Q: The target is PurS, a subunit of the bacterial purine biosynthesis enzyme phosphoribosylformylglycinamidine synthase.

Its sequence is: MIVAVNVHLKKGVLDPQGKAVHHALETLGFKDVDGVRVGKQILLDINTDDKEKAIEIAKKAADELLANPVIENYEIEVK

The starting design is a 94-residue minibinder: SELAAYMVEAKKRLRKIDDIKDLIDYAKRVFKKLLELGKKSGDKPLYKGVLDFIKDVAEESILQLEDLGLISEEEALKKIEEIKKLYEEFKKKH

Predicted structure:
């Protein structure tokens, strides 16, 4: 079962890559884009047929390894 | 594997460091140890993946210091660039 962990910076946290991408978009003519925030999607191939168990495994992995809870939020999405 | 186990330990330590000089010094030691373990294993793809992961963790740890008000935005950006330079250096060594 594939479970996505979508990790992104909390509001207000500095995002240097987002700033660089935003500048690049402005250079390309995308003047109506007011900001860019870059996150990551981590796909877990979890060996279970139990959706609730898969979500709990993904949540534990995010809390222990995949995300920094001080500066990041995450959402779990079953694919 | 020794690389994966060290990766987990290094992440835990990086997240707890509250001094930017200590963080950079520790990150450099982590990169050196990863190279040693990567050469020992001979698994270049795993070494590169772990190196990528630790680079991201180090940069996130710097962002955490800035968000907590322990360093300025200017210093955070400078130190993130320093981490990127270390990463590129060690990526070439294996």
């Amino acid at each position: 079962m594939i479970v996505a962990v979508n990790v992104h910076l909390k509001k207000g946290v500095l995002d240097p890559q987002g700033k660089a991408v935003h500048h690049a978009l402005e250079t390309l003519g995308f003047k109506d884009v007011d900001g860019v925030r870059v996150g990551k999607q981590i796909l877990l191939d979890i060996n279970t047929d139990d959706k609730e168990k898969a979500i709990e495994i993904a949540k534990k992995a995010a809390d222990e390894l995949l995300a920094n809870p001080v500066i990041e939020n995450y959402e779990i999405e079953v694919k | 594997s020794e690389l994966a186990a060290y990766m987990v330990e290094a992440k835990k330590r990086l997240r707890k460091i509250d001094d930017i000089k200590d963080l950079i010094d520790y990150a450099k030691r982590v990169f050196k140890k990863l190279l040693e373990l990567g050469k020992k294993s001979g698994d270049k793809p795993l070494y590169k993946g772990v190196l990528d992961f630790i680079k991201d963790v180090a940069e996130e740890s710097i962002l955490q210091l800035e968000d907590l008000g322990l360093i300025s935005e200017e210093e955070a950006l400078k130190k993130i660039e320093e981490i990127k330079k270390l990463y590129e250096e060690f990526k070439k060594k294996h």

Where does the binder sit?

A: It covers target loop residues including L14, L65, N68, V70 and I71, along with helical P16 and K19 and strand residues K40 and E72. Every structure and outcome here is computed rather than measured, with each effect drawn from a comparison of predicted interfaces. Each design is compared with the parent, the best one so far.

Q: In which direction does E60Y/I80T push binding?

A: Sharply downward, in the prediction. In the parent, binder E60 on helix 3 forms a salt bridge with target K40 and rests against I71, while binder I80 on helix 4 grazes target P16. Tyrosine removes the charge and threonine is smaller and more polar, but the variant has no reliable placement, so neither can be singled out.

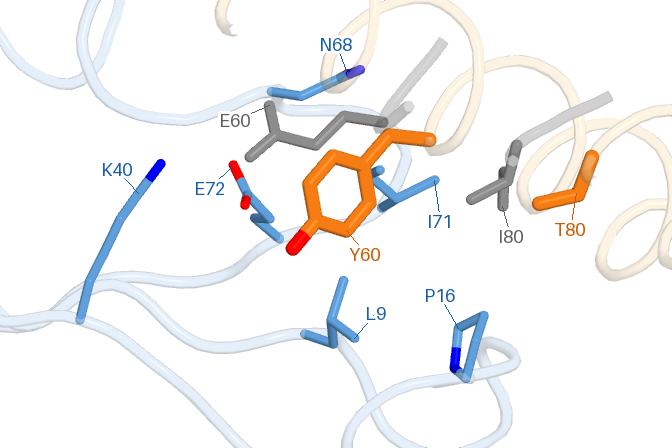
E60Y/I80T near target P16, K40, I71 and E72, with old side chains gray, new ones orange and target residues blue. Only one of the repeated predictions is pictured each time, with dashes for its possible hydrogen bonds; the text goes by what most predictions agree on, which may be fewer bonds.

Q: Does E73W reduce binding to the target?

A: Yes, predicted binding falls greatly. Binder E73, on helix 4, lies against target L14 and pairs with K19. No dependable complex emerges with tryptophan, plausibly because a bulky neutral ring cannot replace that salt bridge.

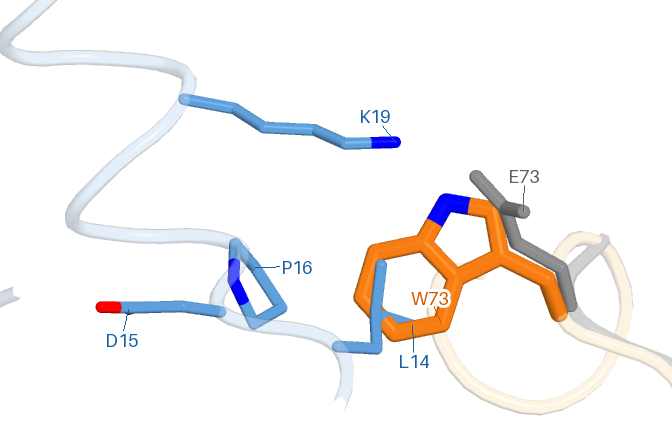
E73W overlaid on the parent's pose, beside target L14, P16 and K19.

Q: Is E60Q/Q64H likely to be harmful to binding?

A: Yes, it is predicted to be harmful. Binder Q64, on helix 3, hydrogen-bonds to target N68 and leans on V70 and I71. Histidine may not reproduce that geometry, and glutamine at binder position 60 has no charge to offer target K40. The variant's own contacts are uncertain.

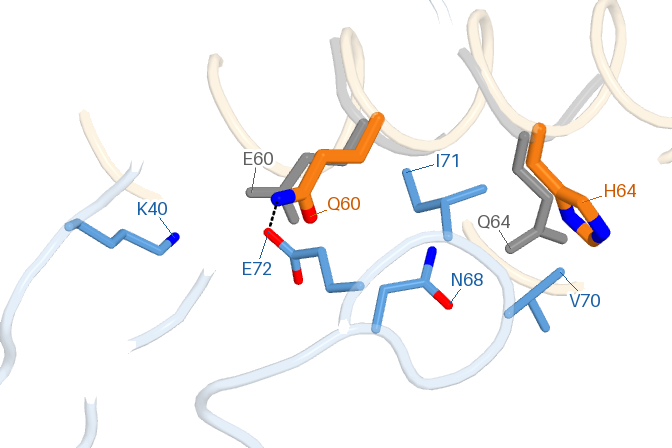
E60Q/Q64H with target K40, N68, V70 and I71.

Q: Would D67I hurt the binder's grip on the target?

A: No, binding is expected to hold steady. Binder D67, on helix 3, only skims target V13, V70 and I71. Isoleucine settles against V13, while binder L63 trades target P16 for I71. The rearrangement brings no clear gain, so the parent stays.

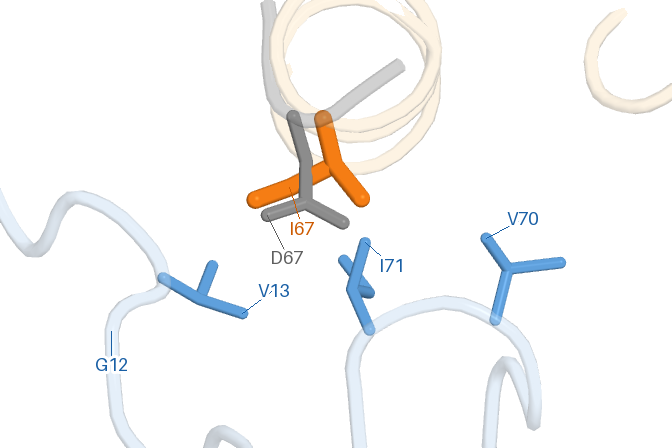
D67I beside target V13, V70 and I71.

Q: Which way does K11A/Q64E move binding?

A: Upward, by prediction, and this becomes the parent. Binder K11, on helix 1, contacts target L65 and hydrogen-bonds to its backbone. Alanine hardly reaches it, but binder R15 now supplies a bond to that backbone. Binder E64 keeps the contacts with target N68, V70 and I71, and binder E66 gains one with target L14. A carboxylate may accept the N68 hydrogen bond more strongly, though either substitution could be responsible.

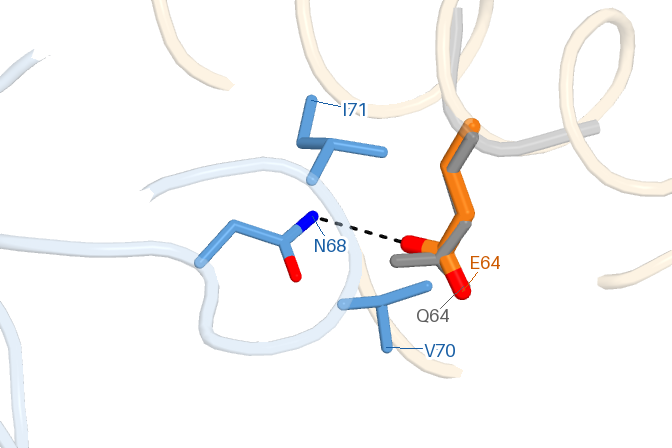
Q64E facing target N68, V70 and I71.

Q: Does E73M weaken binding?

A: Yes, the computed loss is large, and the binder has no convincing placement. Methionine could in principle cover target L14 as glutamate does, but it cannot form the salt bridge to K19. Hydrophobic contact alone seems insufficient here.

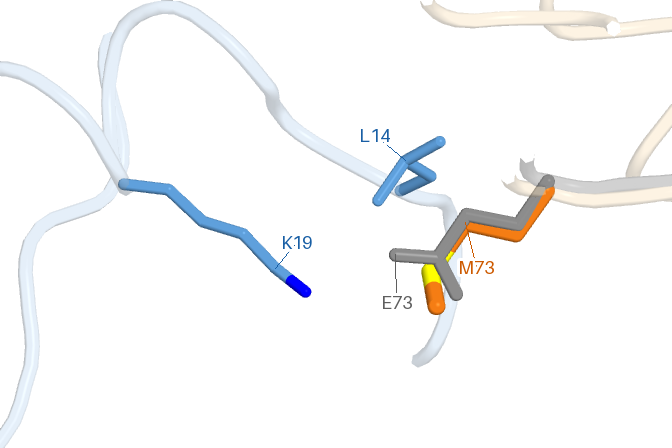
E73M next to target L14 and K19.

Q: Is E73D likely to do harm?

A: Yes, predicted binding declines. Aspartate keeps the charge but is one carbon shorter, so in this parent it may struggle to reach target K19 and cover L14. The modelled complex is too uncertain to confirm that.

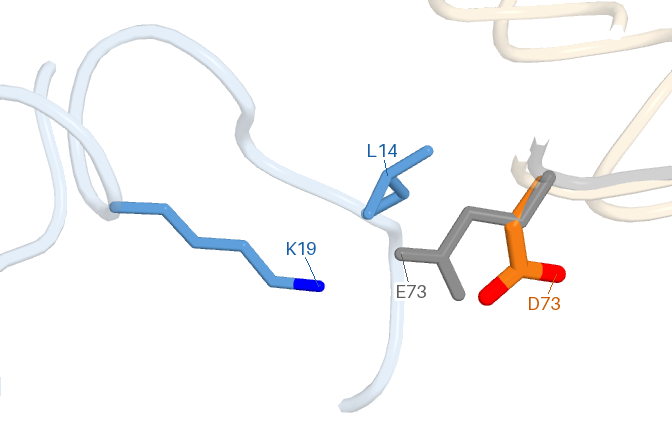
E73D next to target L14 and K19.

Q: Would R15W/I80Y loosen the grip?

A: Yes, it is expected to weaken binding severely. Tryptophan replaces the binder arginine that bonds to the backbone of target L65, and tyrosine adds bulk where binder I80 just brushes target P16. A lost bond or crowding could be responsible, but there is no trustworthy structure to distinguish them.

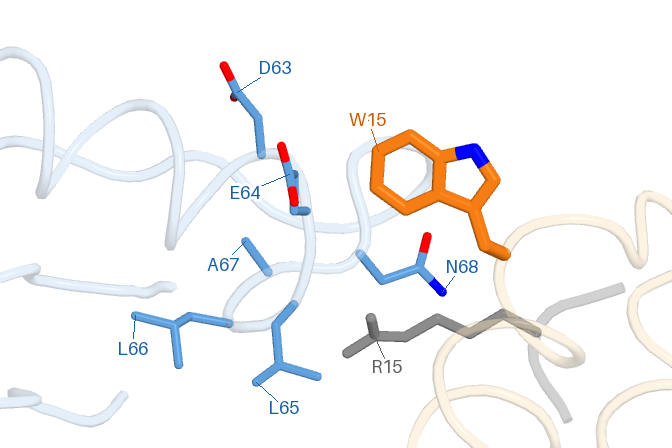
R15W overlaid on the parent's pose, near target L65 and its neighbours.

Q: In which direction does F53R/E60D push binding?

A: Far downward, with no settled binding mode predicted. Binder F53, on helix 3, sits against target L65, and arginine would put a charge on that hydrophobic contact. Aspartate also shortens the binder side chain that reaches target K40. Either could contribute.

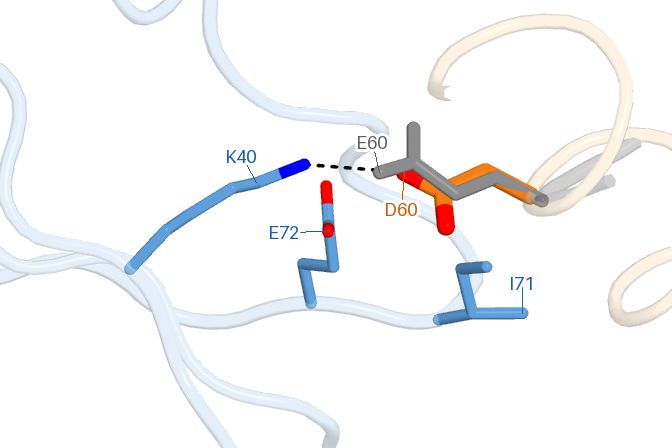
E60D with target K40, I71 and E72.

Q: Does V8L/F53G reduce binding?

A: Yes, modelled binding drops steeply and the placement becomes unreliable. Glycine removes the binder ring covering target L65 and tends to destabilize helices. Binder V8, on helix 1, only grazes that same target leucine, and enlarging it evidently does not rescue the design.

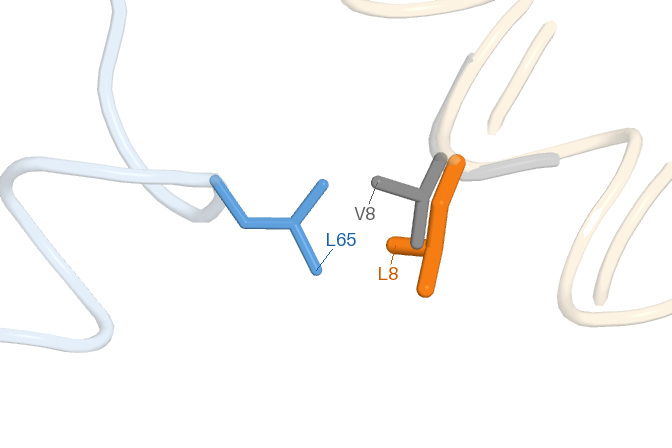
V8L overlaid on the parent's pose, beside target L65.

Q: Is E60Y/E64L likely to be harmful?

A: Yes, very harmful in the prediction. Tyrosine cannot keep the salt bridge to target K40, and leucine cannot keep the side-chain hydrogen bond to target N68. Those losses may outweigh any added hydrophobic contact, though the new contacts cannot be read reliably.

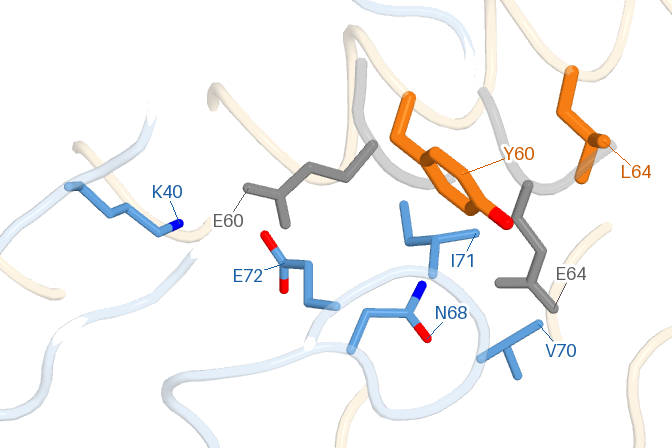
E60Y/E64L overlaid on the parent's pose, near target K40, N68, I71 and E72.

Q: Would E60R/L63V hurt the binder's hold?

A: No, it is predicted to improve it greatly, and both substitutions carry forward. Binder E60 pairs with target K40 but also sits near the like-charged E72. Arginine forms a salt bridge with E72 and lies along target L9 and I71, while binder D56 takes over K40. On helix 3, binder V63 keeps leucine's contacts with target L14 and P16 and adds I71, and binder I80 closes onto P16. Pairing both target charges probably helps, but this design cannot divide the credit.

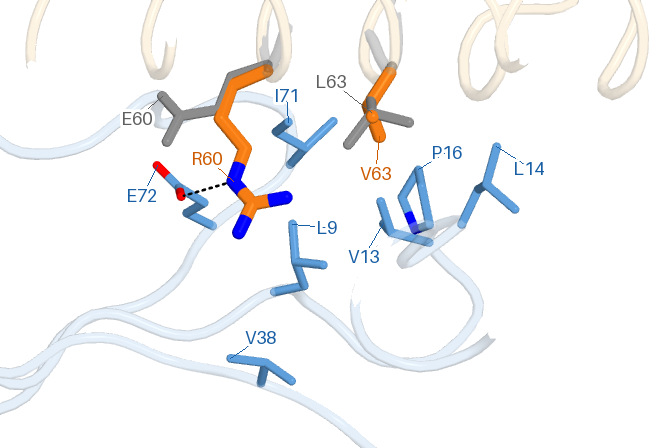
E60R/L63V among target L9, L14, P16, I71 and E72.

Q: Where does R60H/E66F send binding?

A: Downward, as modelled. Histidine still touches target I71, but loses L9 and offers E72 a hydrogen bond in place of a salt bridge. Binder position 66, on helix 3, contacts target L14 with either side chain. That suggests the lost arginine matters, without isolating it.

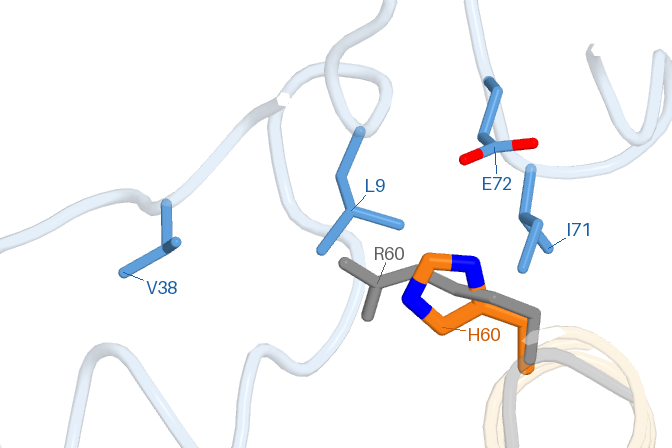
R60H with target L9, I71 and E72.

Q: Does R60I/E64R reduce binding?

A: Yes, drastically, with no credible complex predicted. Isoleucine cannot pair with target E72, and arginine at binder position 64 puts a long positive donor where an acceptor meets target N68. Both are plausible causes.

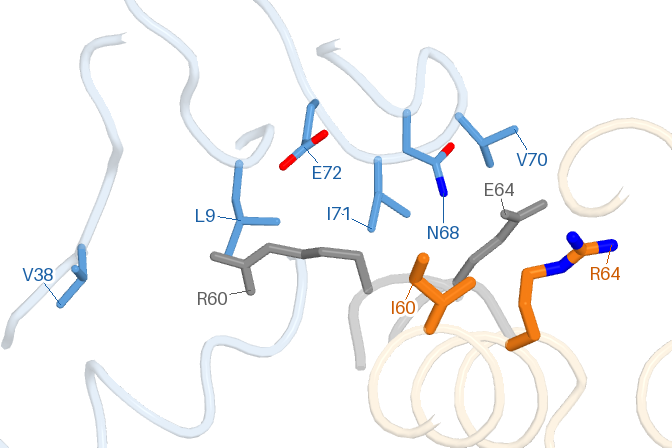
R60I/E64R overlaid on the parent's pose, near target L9, N68, I71 and E72.

Q: Is E64Y/E73Q likely to damage binding?

A: Yes, the expected damage is large. Tyrosine still covers target V70 and I71, and glutamine still meets target L14, but the N68 hydrogen bond and K19 salt bridge disappear. Binder V63 and D67 also lose target I71, although binder R15 gains contact with N68. Covering these spots apparently does not replace their polar bonds.

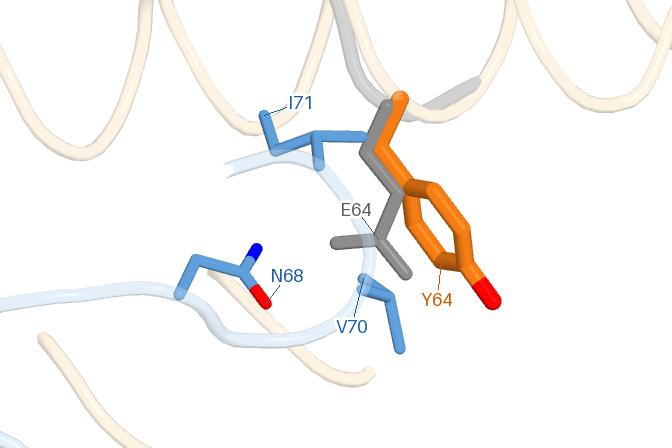
E64Y against target N68, V70 and I71.

Q: Would V63M/E73Y hurt the grip?

A: Yes, predicted binding is much weaker. Methionine keeps target L14 and P16 but exchanges I71 for L9, and tyrosine contacts target K19 with a hydrogen bond in place of the salt bridge. Binder R60 loses target L9 and binder I80 loses P16, while binder L77 gains L14. Crowding and the missing charge may both matter.

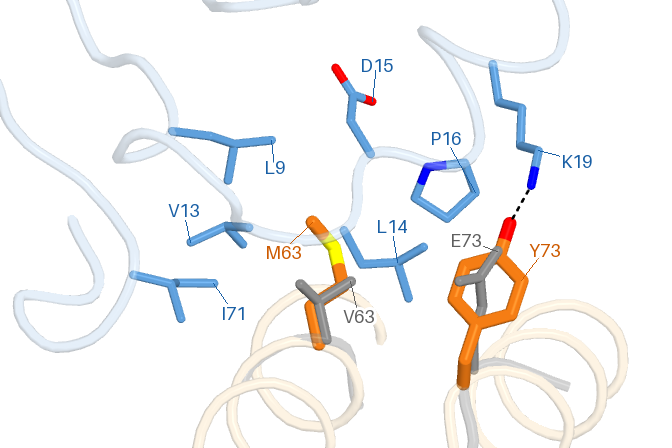
V63M/E73Y among target L9, L14, P16, K19 and I71.

Q: In which direction does V63L push binding?

A: Downward, according to the prediction. Leucine holds target L14 and P16 but misses I71. Binder E66 and I80 lose target L14 and P16 respectively, though binder L77 picks up L14. This lone reversal shows that valine itself contributes, perhaps because its compact shape lets the helix seat better.

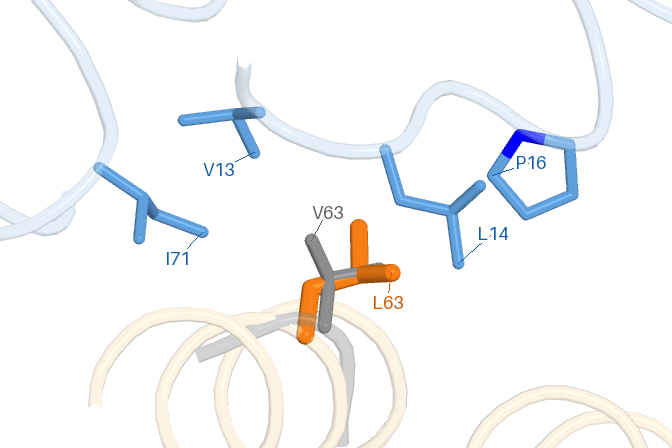
V63L beside target L14, P16 and I71.

Q: Does D67Y reduce binding to the target?

A: No, it increases predicted binding, and this becomes the parent. Aspartate rests only on target I71, whereas tyrosine spans V13, V70 and I71. A broad ring seems to suit this hydrophobic patch, even though binder V63 and I80 ease off target P16 and binder E66 leaves L14.

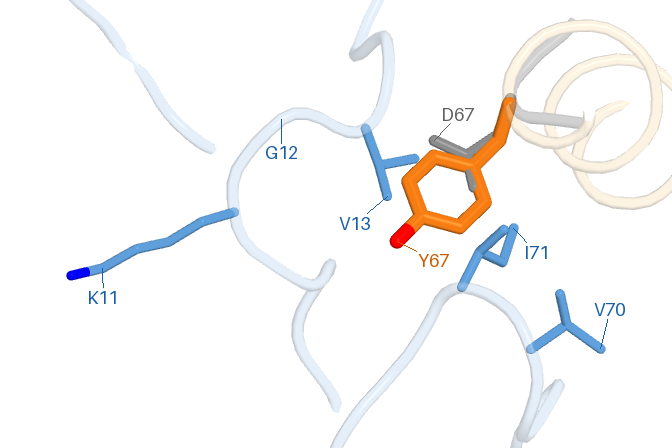
D67Y over target V13, V70 and I71.

Q: Is E73D/I80V likely to be harmful?

A: No, it is predicted to be neutral, and the parent stays. Aspartate loses the salt bridge to target K19 and scarcely reaches L14. Meanwhile binder V80 and V63 meet target P16, binder E66 regains L14, and binder L77 touches K19. These contacts may compensate, but both the parent and the accompanying substitution differ from the earlier E73D design, so the cause is unclear.

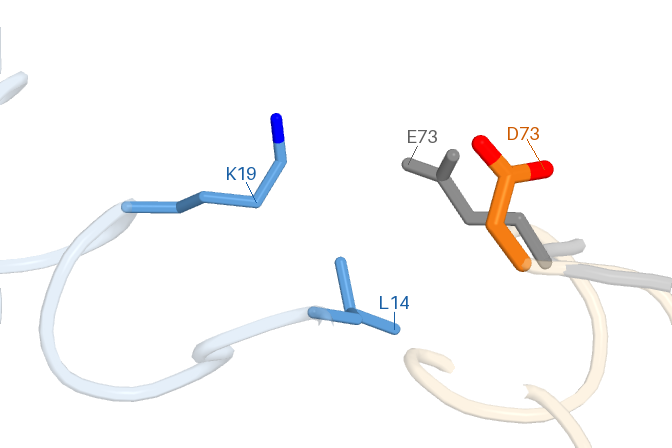
E73D with target L14 and K19.

Q: Which design is best overall?

A: The one carrying K11A/E60R/L63V/Q64E/D67Y. Its interface is confidently modelled, and it is predicted to bind far better than the start.

Its sequence is: SELAAYMVEAAKRLRKIDDIKDLIDYAKRVFKKLLELGKKSGDKPLYKGVLDFIKDVAERSIVELEYLGLISEEEALKKIEEIKKLYEEFKKKH

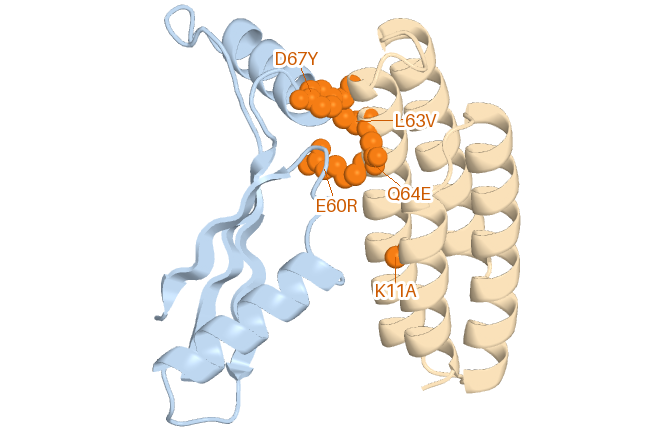
The whole final complex, with the target pale blue, the binder pale orange and side chains that differ from the start as orange spheres.

Q: What does this target want from a binder?

A: The predictions favor a helix 3 that combines hydrophobic fit with matched polar partners. Binder D56 and R60 answer the opposite charges of target K40 and E72, and binder E64 provides an acceptor for target N68. A compact valine at binder position 63 fits against target L14 and I71, while tyrosine at 67 covers target V13, V70 and I71, where isoleucine brings no gain in an earlier parent.

On the flanks, binder F53 and R15 engage the side chain and backbone of target L65, and binder L77 covers target P16. Binder position 73 favors glutamate for target L14 and K19, with aspartate tolerated in only one setting.

The predictions argue against neutral replacements at binder position 73 and larger side chains at 63. They also discourage giving up binder R15, F53, R60 or the hydrogen bond at 64, although that evidence comes from paired substitutions.